# An antibody Fv against a DNA alkylation repair enzyme

The target is a DNA alkylation repair enzyme from a Bacteroidales bacterium, or possibly one domain of it. The site is largely helical and mixes charged side chains, many of them glutamates, with aromatic and aliphatic ones.

Target sequence: MTNWAVCDTFCNHTMGAFLKSYPDYISRLYDWCSSPNKWIRRASAVSLIVPAREGLFLEESFKIAGLLLEDKEDLVQKGYGWLLKVSSHSHQEEVFNFVMERRGKMPRTALRYAIEKMPRELRSKAMEKIQ

Starting Fv: VH: DVQLQESGPGLVKPSQSLSLTCTVTGYSKSSSRNGNWIRQFPGNKLEWMGYIESNGATFYNPSLKSRISITRDTSKNQFFLQLNSVTTEDTATYYCAISYFRKSYWGQGTLVTVSA VL: DIVLTQSPTIMSVSPGEKVTLTCSASSSIKTEFIYWYQQKPGSSPKVWIYSASKLASGVPARFSGSGSGTSYSLTISSMEAEDAASYFCLQINDFTKTFGGGTKLELK

This is the structural model for those sequences.
């Protein structure tokens, strides 16, 4: 079994369904954001992908992305970037604003992921260099 | 400017339902915002009651879950509170709010008195 | 639910004195998810300090916030008349958001 690809598939579907039924447990994901294990830090974001696809838990998704914002691991950056991308399907303006407020500290990998599906005008604005 | 205004009856009898409307103005895309209801009791205590997401999903304070309903009308930039089976202990100033982490827009509040 | 306790309910302070308001939590809270609100009579609450220690826009530099875990505080280095208000802590760490009971700060 490959480590992250198979884990992402099983964990995100199972955890996503569980958290939809028991949202009080979402706060446990915030503790995972500070784990020394990069796979656990990535899992904190990926666990919300399924509900985020349905437009749920935007505030909680922003909390996760904020806690992981300056994470140096590429797979963690891609994890929360993916969560933001999925969230932008239902909440494009809110995700764009989240990005624009934080793009000075947000790694370019996460930034590119988060804005991938946005209109060209918004993508260009978000990618502009900060002086 | 984003503005929120609560509206509804200021007096409700015990055992009846309290119904309030929050109207959001001053932002052309406000239909994409989450809506919160908060109340403040005599004596100053604040209680978060629940919120509704832009897609209509709702989340309630467990202490109110059996009595509360929050709904929205995206075409009018409005969201609504219904609180059933009220008692005099539900007398409070009711606020609506749109909040994201460090940003917060609150209405002025409306006093609802529950008395016979 | 995380219970936030603020005591005393009322505090009277002379102009120029240092003020420390406290907020105790029933369980540990990430500092990113602790807020302080200021409320003056007739107005809705306003965010005053966010993420435990960061001042909201327009808040005077005499205000500061600190703490971690279960213990948080708001400090005013020198009390001014305009600081008389009610102050509430709020946690958004849990899904169910909870406020502290508030401290009314009065000018002596």
């Amino acid at each position: 079994m490959t480590n992250w690809a198979v884990c992402d598939t099983f964990c995100n579907h199972t955890m996503g369904a569980f958290l939809k039924s028991y949202p009080d447990y979402i706060s446990r994901l915030y503790d995972w954001c500070s784990s020394p294990n990069k796979w656990i830090r990535r899992a904190s974001a990926v666990s919300l992908i399924v509900p985020a696809r349905e437009g749920l838990f935007l505030e909680e998704s922003f909390k996760i992305a904020g806690l992981l914002l300056e994470d140096k691991e590429d797979l963690v950056q891609k994890g929360y970037g993916w969560l933001l991308k999925v969230s932008s399907h239902s909440h494009q303006e809110e995700v764009f604003n989240f990005v624009m407020e934080r793009r000075g500290k947000m790694p370019r990998t996460a930034l590119r992921y988060a804005i991938e599906k946005m209109p060209r005008e918004l993508r260009s604005k978000a990618m502009e260099k900060i002086q | 400017d984003v503005q929120l205004q609560e509206s509804g009856p200021g007096l409700v009898k015990p055992s009846q339902s309290l119904s309030l409307t929050c109207t959001v103005t001053g932002y052309s895309k406000s239909s994409s915002r989450n809506g919160n209801w908060i109340r403040q009791f005599p004596g100053n205590k604040l209680e978060w009651m629940g919120y509704i997401e832009s897609n209509g999903a709702t989340f309630y304070n467990p202490s109110l879950k059996s009595r509360i309903s929050i709904t929205r009308d995206t075409s009018k930039n409005q969201f609504f509170l219904q609180l059933n089976s009220v008692t005099t202990e539900d007398t409070a100033t009711y606020y609506c709010a749109i909040s994201y982490f460090r940003k917060s827009y609150w209405g002025q509040g409306t006093l609802v008195t529950v008395s016979a | 639910d995380i219970v936030l306790t603020q005591s005393p309910t009322i505090m009277s302070v002379s102009p120029g004195e240092k003020v420390t308001l406290t907020c105790s939590a029933s369980s540990s809270i990430k500092t990113e998810f602790i807020y302080w609100y200021q409320q003056k009579p007739g107005s809705s609450p306003k965010v005053w300090i966010y993420s435990a220690s960061k001042l909201a826009s327009g808040v005077p530099a005499r205000f500061s916030g600190s703490g971690s875990g279960t213990s948080y505080s708001l400090t005013i280095s020198s009390m001014e008349a305009e600081d008389a208000a009610s102050y509430f802590c709020l946690q958004i760490n849990d899904f169910t958001k909870t406020f502290g009971g508030g401290t009314k700060l009065e000018l002596k």

All structures and binding changes described here are computed predictions, unconfirmed by measurement. Binder residues carry H: for the heavy chain or L: for the light chain, target residues have no prefix, and numbering is sequential along each chain.

In the starting model, CDR-H1 lies against Glu93, CDR-H2 follows the stretch from Glu54 to Phe57, and CDR-H3 reaches Phe62, Lys63 and Glu94. The light chain covers Pro23, Tyr30, Lys63 and Leu67.

## CDR-H1, CDR-H2 and CDR-L1

Round 1 tests H:Arg33His, and the prediction is a large impairment. The CDR-H1 arginine only grazes Glu94, yet with histidine the Fv can no longer be placed reliably. A long, positive side chain may suit this acidic neighbourhood, but so slight a contact does not explain the size of the loss.

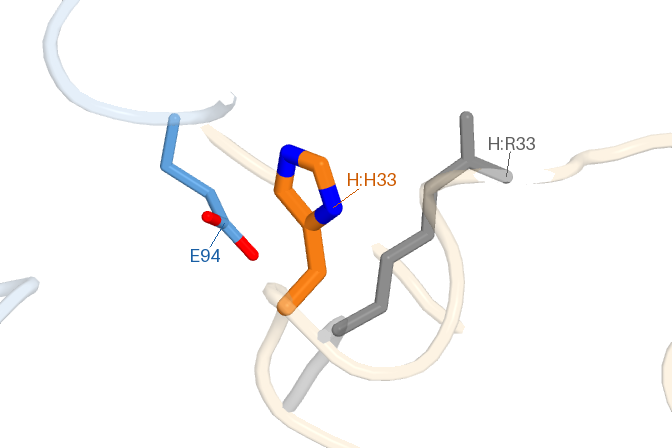
H:Arg33His overlaid on the earlier pose near Glu94, with the old side chain in gray, the new one in orange and the target residue in blue. Throughout, dashed lines are the polar contacts of just the one model drawn; the description keeps to bonds found in a majority of the models.

In round 2, with H:Asn55Leu present, the binder's hold is predicted to loosen greatly. The CDR-H2 asparagine hydrogen-bonds to the backbone of Glu54. Leucine is similar in size but has no amide to make that bond, which may be why the variant finds no dependable pose.

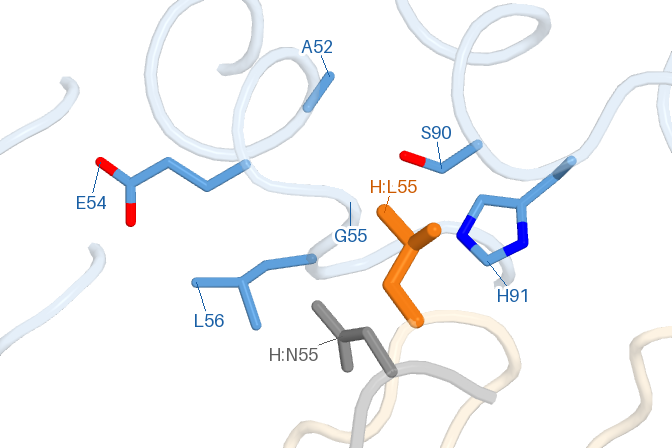
H:Asn55Leu overlaid on the earlier pose, beside Glu54, Gly55, Leu56 and His91.

For the H:Ser54Arg + L:Glu32Ser variant of round 3, we would expect much weaker binding than for the best design so far. H:Ser54 hydrogen-bonds to His91 and L:Glu32 rests against Leu67, whereas the variant's placement is uncertain. Arginine may crowd the first site and serine may fall short of the second, but their effects cannot be separated.

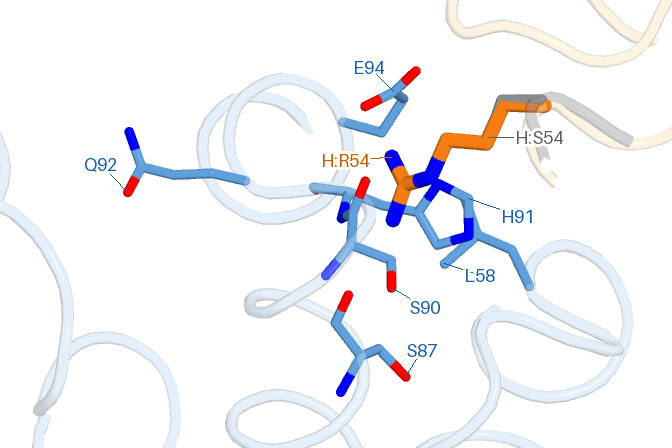
H:Ser54Arg overlaid on the earlier pose, near Ser90, His91 and Glu94.

Round 4 brings H:Ser32Leu, a probable wash for predicted binding. The CDR-H1 serine brushes His91 and Glu94, and the leucine brushes only Glu94. Elsewhere, H:Asn55 gains a hydrogen bond to the Gly55 backbone, while those from H:Tyr27 to Glu93, H:Tyr51 to Glu60 and H:Glu53 to the Phe57 backbone disappear. The position seems to tolerate bulk without profiting from it, and serine stays.

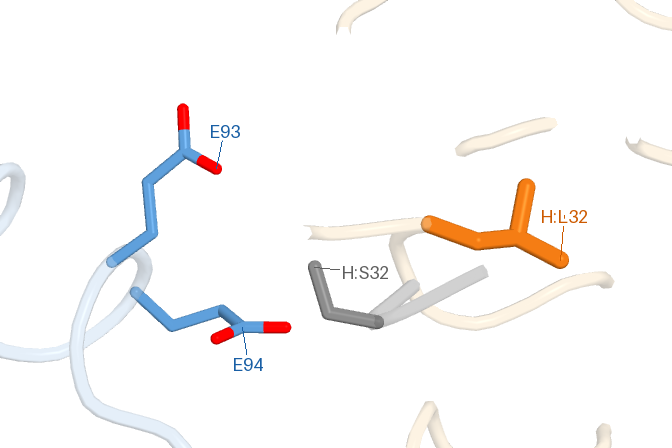
H:Ser32Leu beside Glu93 and Glu94.

With L:Phe33Leu in round 5, the modelled hold loosens sharply. The CDR-L1 phenylalanine lies against Tyr30, Lys63 and Leu67, where an aromatic ring, a lysine's hydrocarbon stem and an aliphatic side chain offer a nonpolar surface. The leucine variant yields no trustworthy complex, suggesting that this patch needs the ring's breadth as well as its hydrophobicity.

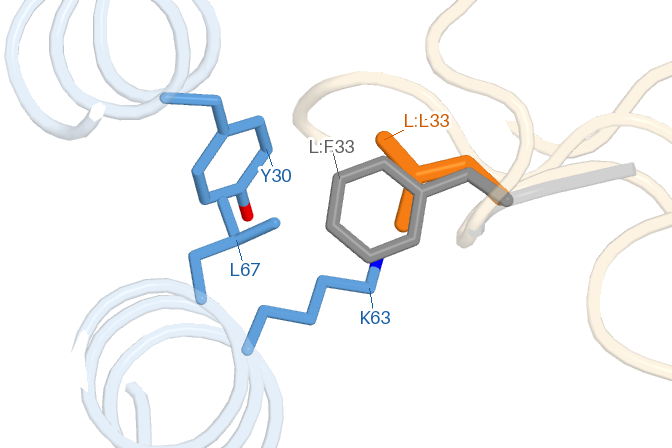
L:Phe33Leu overlaid on the earlier pose, among Tyr30, Lys63 and Leu67.

## The loops around Phe57 and Lys63

For H:Glu53Trp + H:Phe101Trp in round 6, we would expect far weaker binding than for the best design so far. H:Glu53 leans on Leu56 and hydrogen-bonds to the Phe57 backbone, despite the nearby negative charge of Glu60. H:Phe101, in CDR-H3, sits against Phe62 and Lys63. The variant has no well-defined pose, perhaps because one or both tryptophans are too bulky.

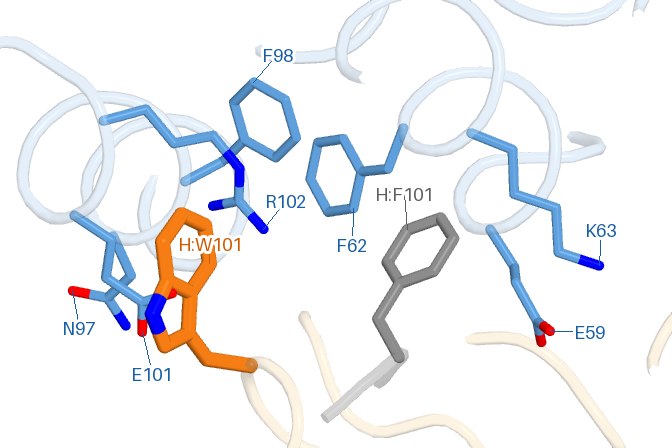
H:Phe101Trp overlaid on the earlier pose, near Glu59, Phe62, Lys63 and Phe98.

Round 7 combines H:Asn55Trp + L:Asn93Leu, predicted to be a severe impairment. H:Asn55 again gives up the amide that bonds to Glu54, while L:Asn93, in CDR-L3, only skims Ser27 and Tyr30 to begin with. The new contacts cannot be modelled reliably. The result fits a need for asparagine at H:55, although the light-chain mutation may contribute.

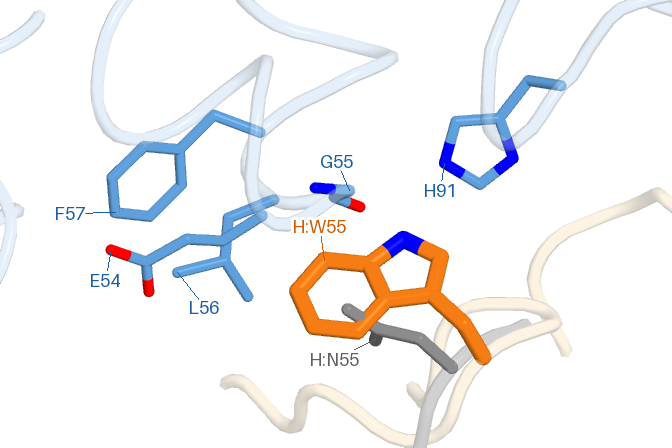
H:Asn55Trp overlaid on the earlier pose, beside Glu54, Gly55, Leu56 and Phe57.

Once L:Ile92Tyr is introduced in round 8, the hold is expected to loosen markedly. This CDR-L3 isoleucine nestles against Lys63 and hydrogen-bonds to it through its own backbone. Tyrosine has the same backbone groups, so the lack of a convincing pose may reflect a ring that fits poorly and displaces the loop.

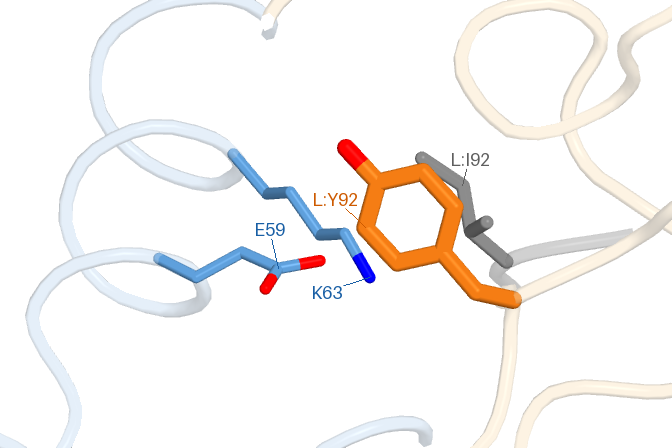
L:Ile92Tyr overlaid on the earlier pose, next to Glu59 and Lys63.

For round 9's H:Glu53Met + H:Phe101His, we would expect binding well below that of the best design so far. Methionine removes the like charge near Glu60 but also the carboxylate that bonds to the Phe57 backbone. Histidine offers Phe62 and Lys63 a smaller, more polar ring. No reliable complex emerges, and either mutation could be responsible.

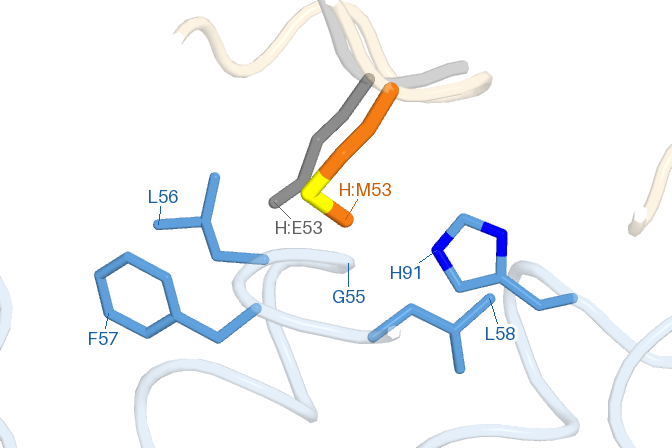
H:Glu53Met overlaid on the earlier pose, alongside Gly55, Leu56, Phe57 and Leu58.

Round 10 tests L:Asn93Pro + L:Asp94Glu, and the computed outcome is a large impairment. Both original residues touch Ser27 lightly, and L:Asn93 also skims Tyr30. These contacts do not explain why the variant's position becomes uncertain, though proline might distort CDR-L3 next to the bond between L:Ile92 and Lys63.

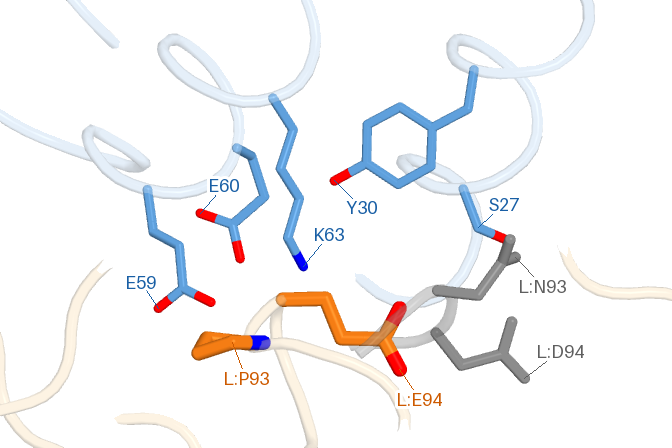
L:Asn93Pro + L:Asp94Glu overlaid on the earlier pose, near Ser27, Tyr30, Glu60 and Lys63.

With H:Glu53Asp + L:Phe33Leu in round 11, the predicted hold is far looser. Aspartate keeps the charge but may not reach the Phe57 backbone, and leucine again removes the ring facing Tyr30, Lys63 and Leu67. The pose is unresolved. Since L:Phe33Leu is predicted to be very damaging alone, this round says little about aspartate.

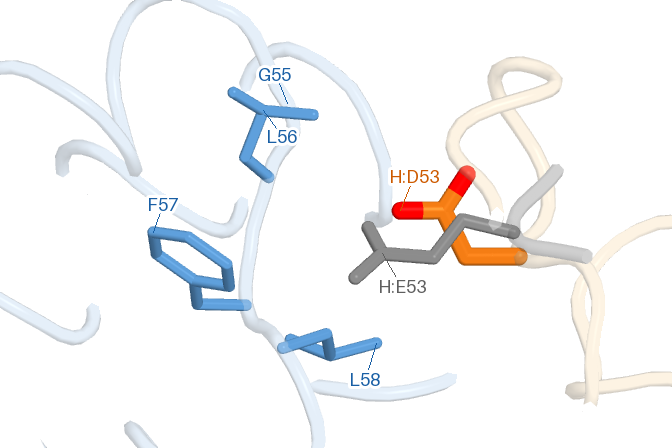
H:Glu53Asp overlaid on the earlier pose, alongside Gly55, Leu56, Phe57 and Leu58.

## CDR-H3 and the flanks of CDR-H2

For the H:Tyr100Leu variant of round 12, we would expect stronger binding than for the best design so far, which up to here is the starting Fv. The tyrosine rests on Glu94, whereas the leucine merely grazes Glu59. L:Phe95 gains packing against Phe57, and H:Glu53 no longer sits close to Glu60. Against this, H:Tyr27 and H:Tyr51 lose their hydrogen bonds to Glu93 and Glu60, and H:Arg102 approaches the target's like-charged Arg102. Because leucine touches so little, the benefit may come from letting the Fv settle differently. The mutation is carried forward.

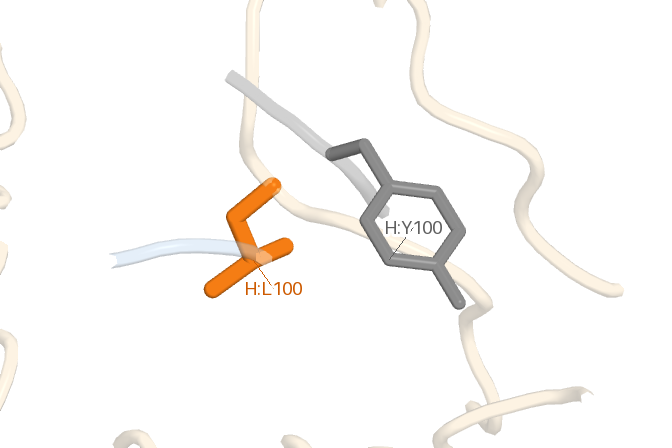
H:Tyr100Leu with the old binder overlaid on the new pose and no target residue close enough to be drawn.

Round 13 adds H:Phe59Ile, a probable impairment of modelled binding. In the best design so far, this CDR-H2 ring lies against Pro23 and Phe57, while isoleucine makes only glancing contact with Glu60. H:Glu53 also loses its packing against Leu56 and returns towards Glu60. The branched side chain apparently cannot span the same nonpolar surface, and phenylalanine is retained.

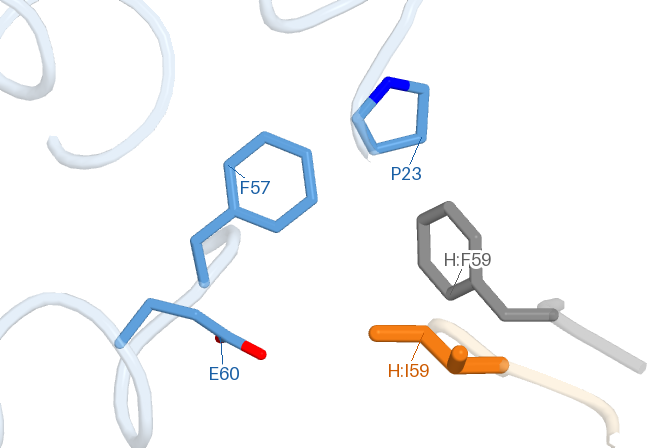
H:Phe59Ile with Pro23, Phe57 and Glu60.

With H:Phe101Leu in round 14, the hold is predicted to stay about the same. Phenylalanine contacts Phe62 and Lys63, and leucine contacts Glu59 and Phe62. Nonpolar packing thus seems sufficient here without an aromatic ring, but the mutation offers no clear gain and is not kept.

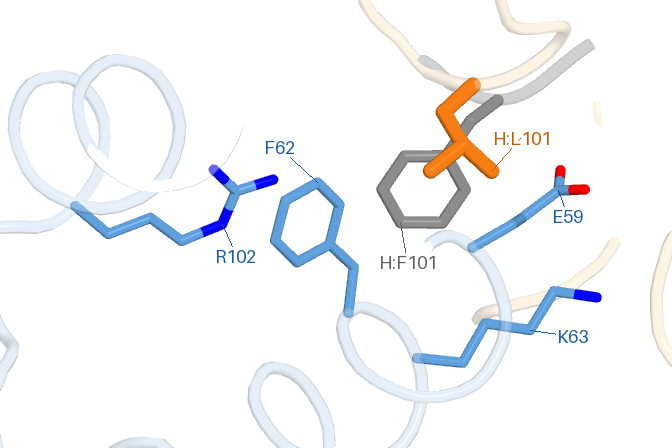
H:Phe101Leu among the target's Glu59, Phe62, Lys63 and Arg102.

For H:Tyr51Thr + H:Arg102Tyr in round 15, we would expect stronger binding than for the best design so far. H:Tyr51 by now only brushes Phe57 and Glu60, and threonine makes no lasting contact. H:Arg102 forms a salt bridge with Glu101 but lies near the target's Arg102. Tyrosine hydrogen-bonds to Glu101 and packs against it without that repulsion. New hydrogen bonds join H:Ser99 to Glu59 and L:Asp94 to Ser27, although H:Glu53 is again near Glu60. Relief of the arginine repulsion is a plausible cause, but neither mutation is tested alone, and both are kept.

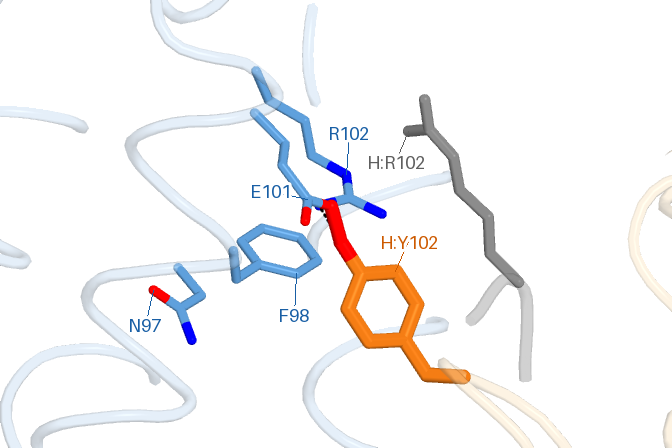
H:Arg102Tyr beside the target's Asn97, Phe98, Glu101 and Arg102.

## The interface as a whole

The best design overall carries H:Tyr51Thr + H:Tyr100Leu + H:Arg102Tyr. Its interface is modelled with confidence, and it is predicted to bind far better than the starting Fv.

Final sequence: VH: DVQLQESGPGLVKPSQSLSLTCTVTGYSKSSSRNGNWIRQFPGNKLEWMGTIESNGATFYNPSLKSRISITRDTSKNQFFLQLNSVTTEDTATYYCAISLFYKSYWGQGTLVTVSA VL: DIVLTQSPTIMSVSPGEKVTLTCSASSSIKTEFIYWYQQKPGSSPKVWIYSASKLASGVPARFSGSGSGTSYSLTISSMEAEDAASYFCLQINDFTKTFGGGTKLELK

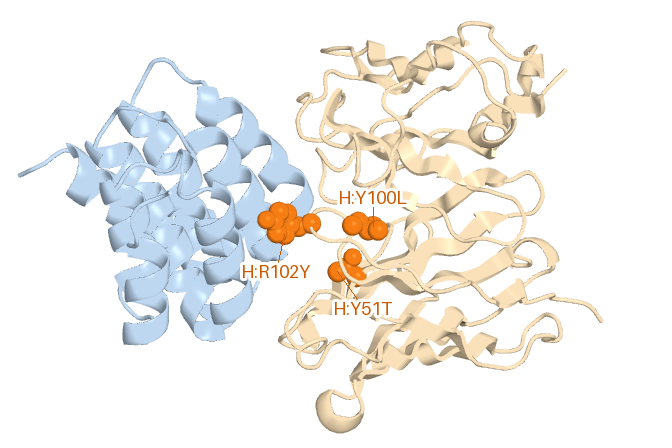
The final complex, with the target in pale blue, the binder in pale orange and the side chains that differ from the start as orange spheres.

The predictions favor aromatic rings on the nonpolar patches: L:Phe33 against Tyr30, Lys63 and Leu67, and H:Phe59 against Pro23, Leu56 and Phe57. L:Phe95 also covers Pro23 and Phe57, though it is never varied. H:101 accepts either phenylalanine or leucine, and L:92 prefers isoleucine to tyrosine beside Lys63.

Among polar contacts, they favor H:Asn55 for its bond to the Glu54 backbone and H:Arg33 beside Glu94. H:Glu53 keeps its bond to the Phe57 backbone, but its importance is never isolated. The final model also pairs H:Lys29 with Glu93 and H:Lys103 with Glu101. In CDR-H3, the predictions favor leucine over tyrosine at H:100 and, together with threonine at H:51, a neutral hydrogen-bonding tyrosine at H:102, where the target presents both charges.

They argue against aliphatic replacements for L:Phe33 and H:Phe59, hydrophobic residues at H:55, histidine at H:33, and the proline and glutamate pair at L:93 and L:94.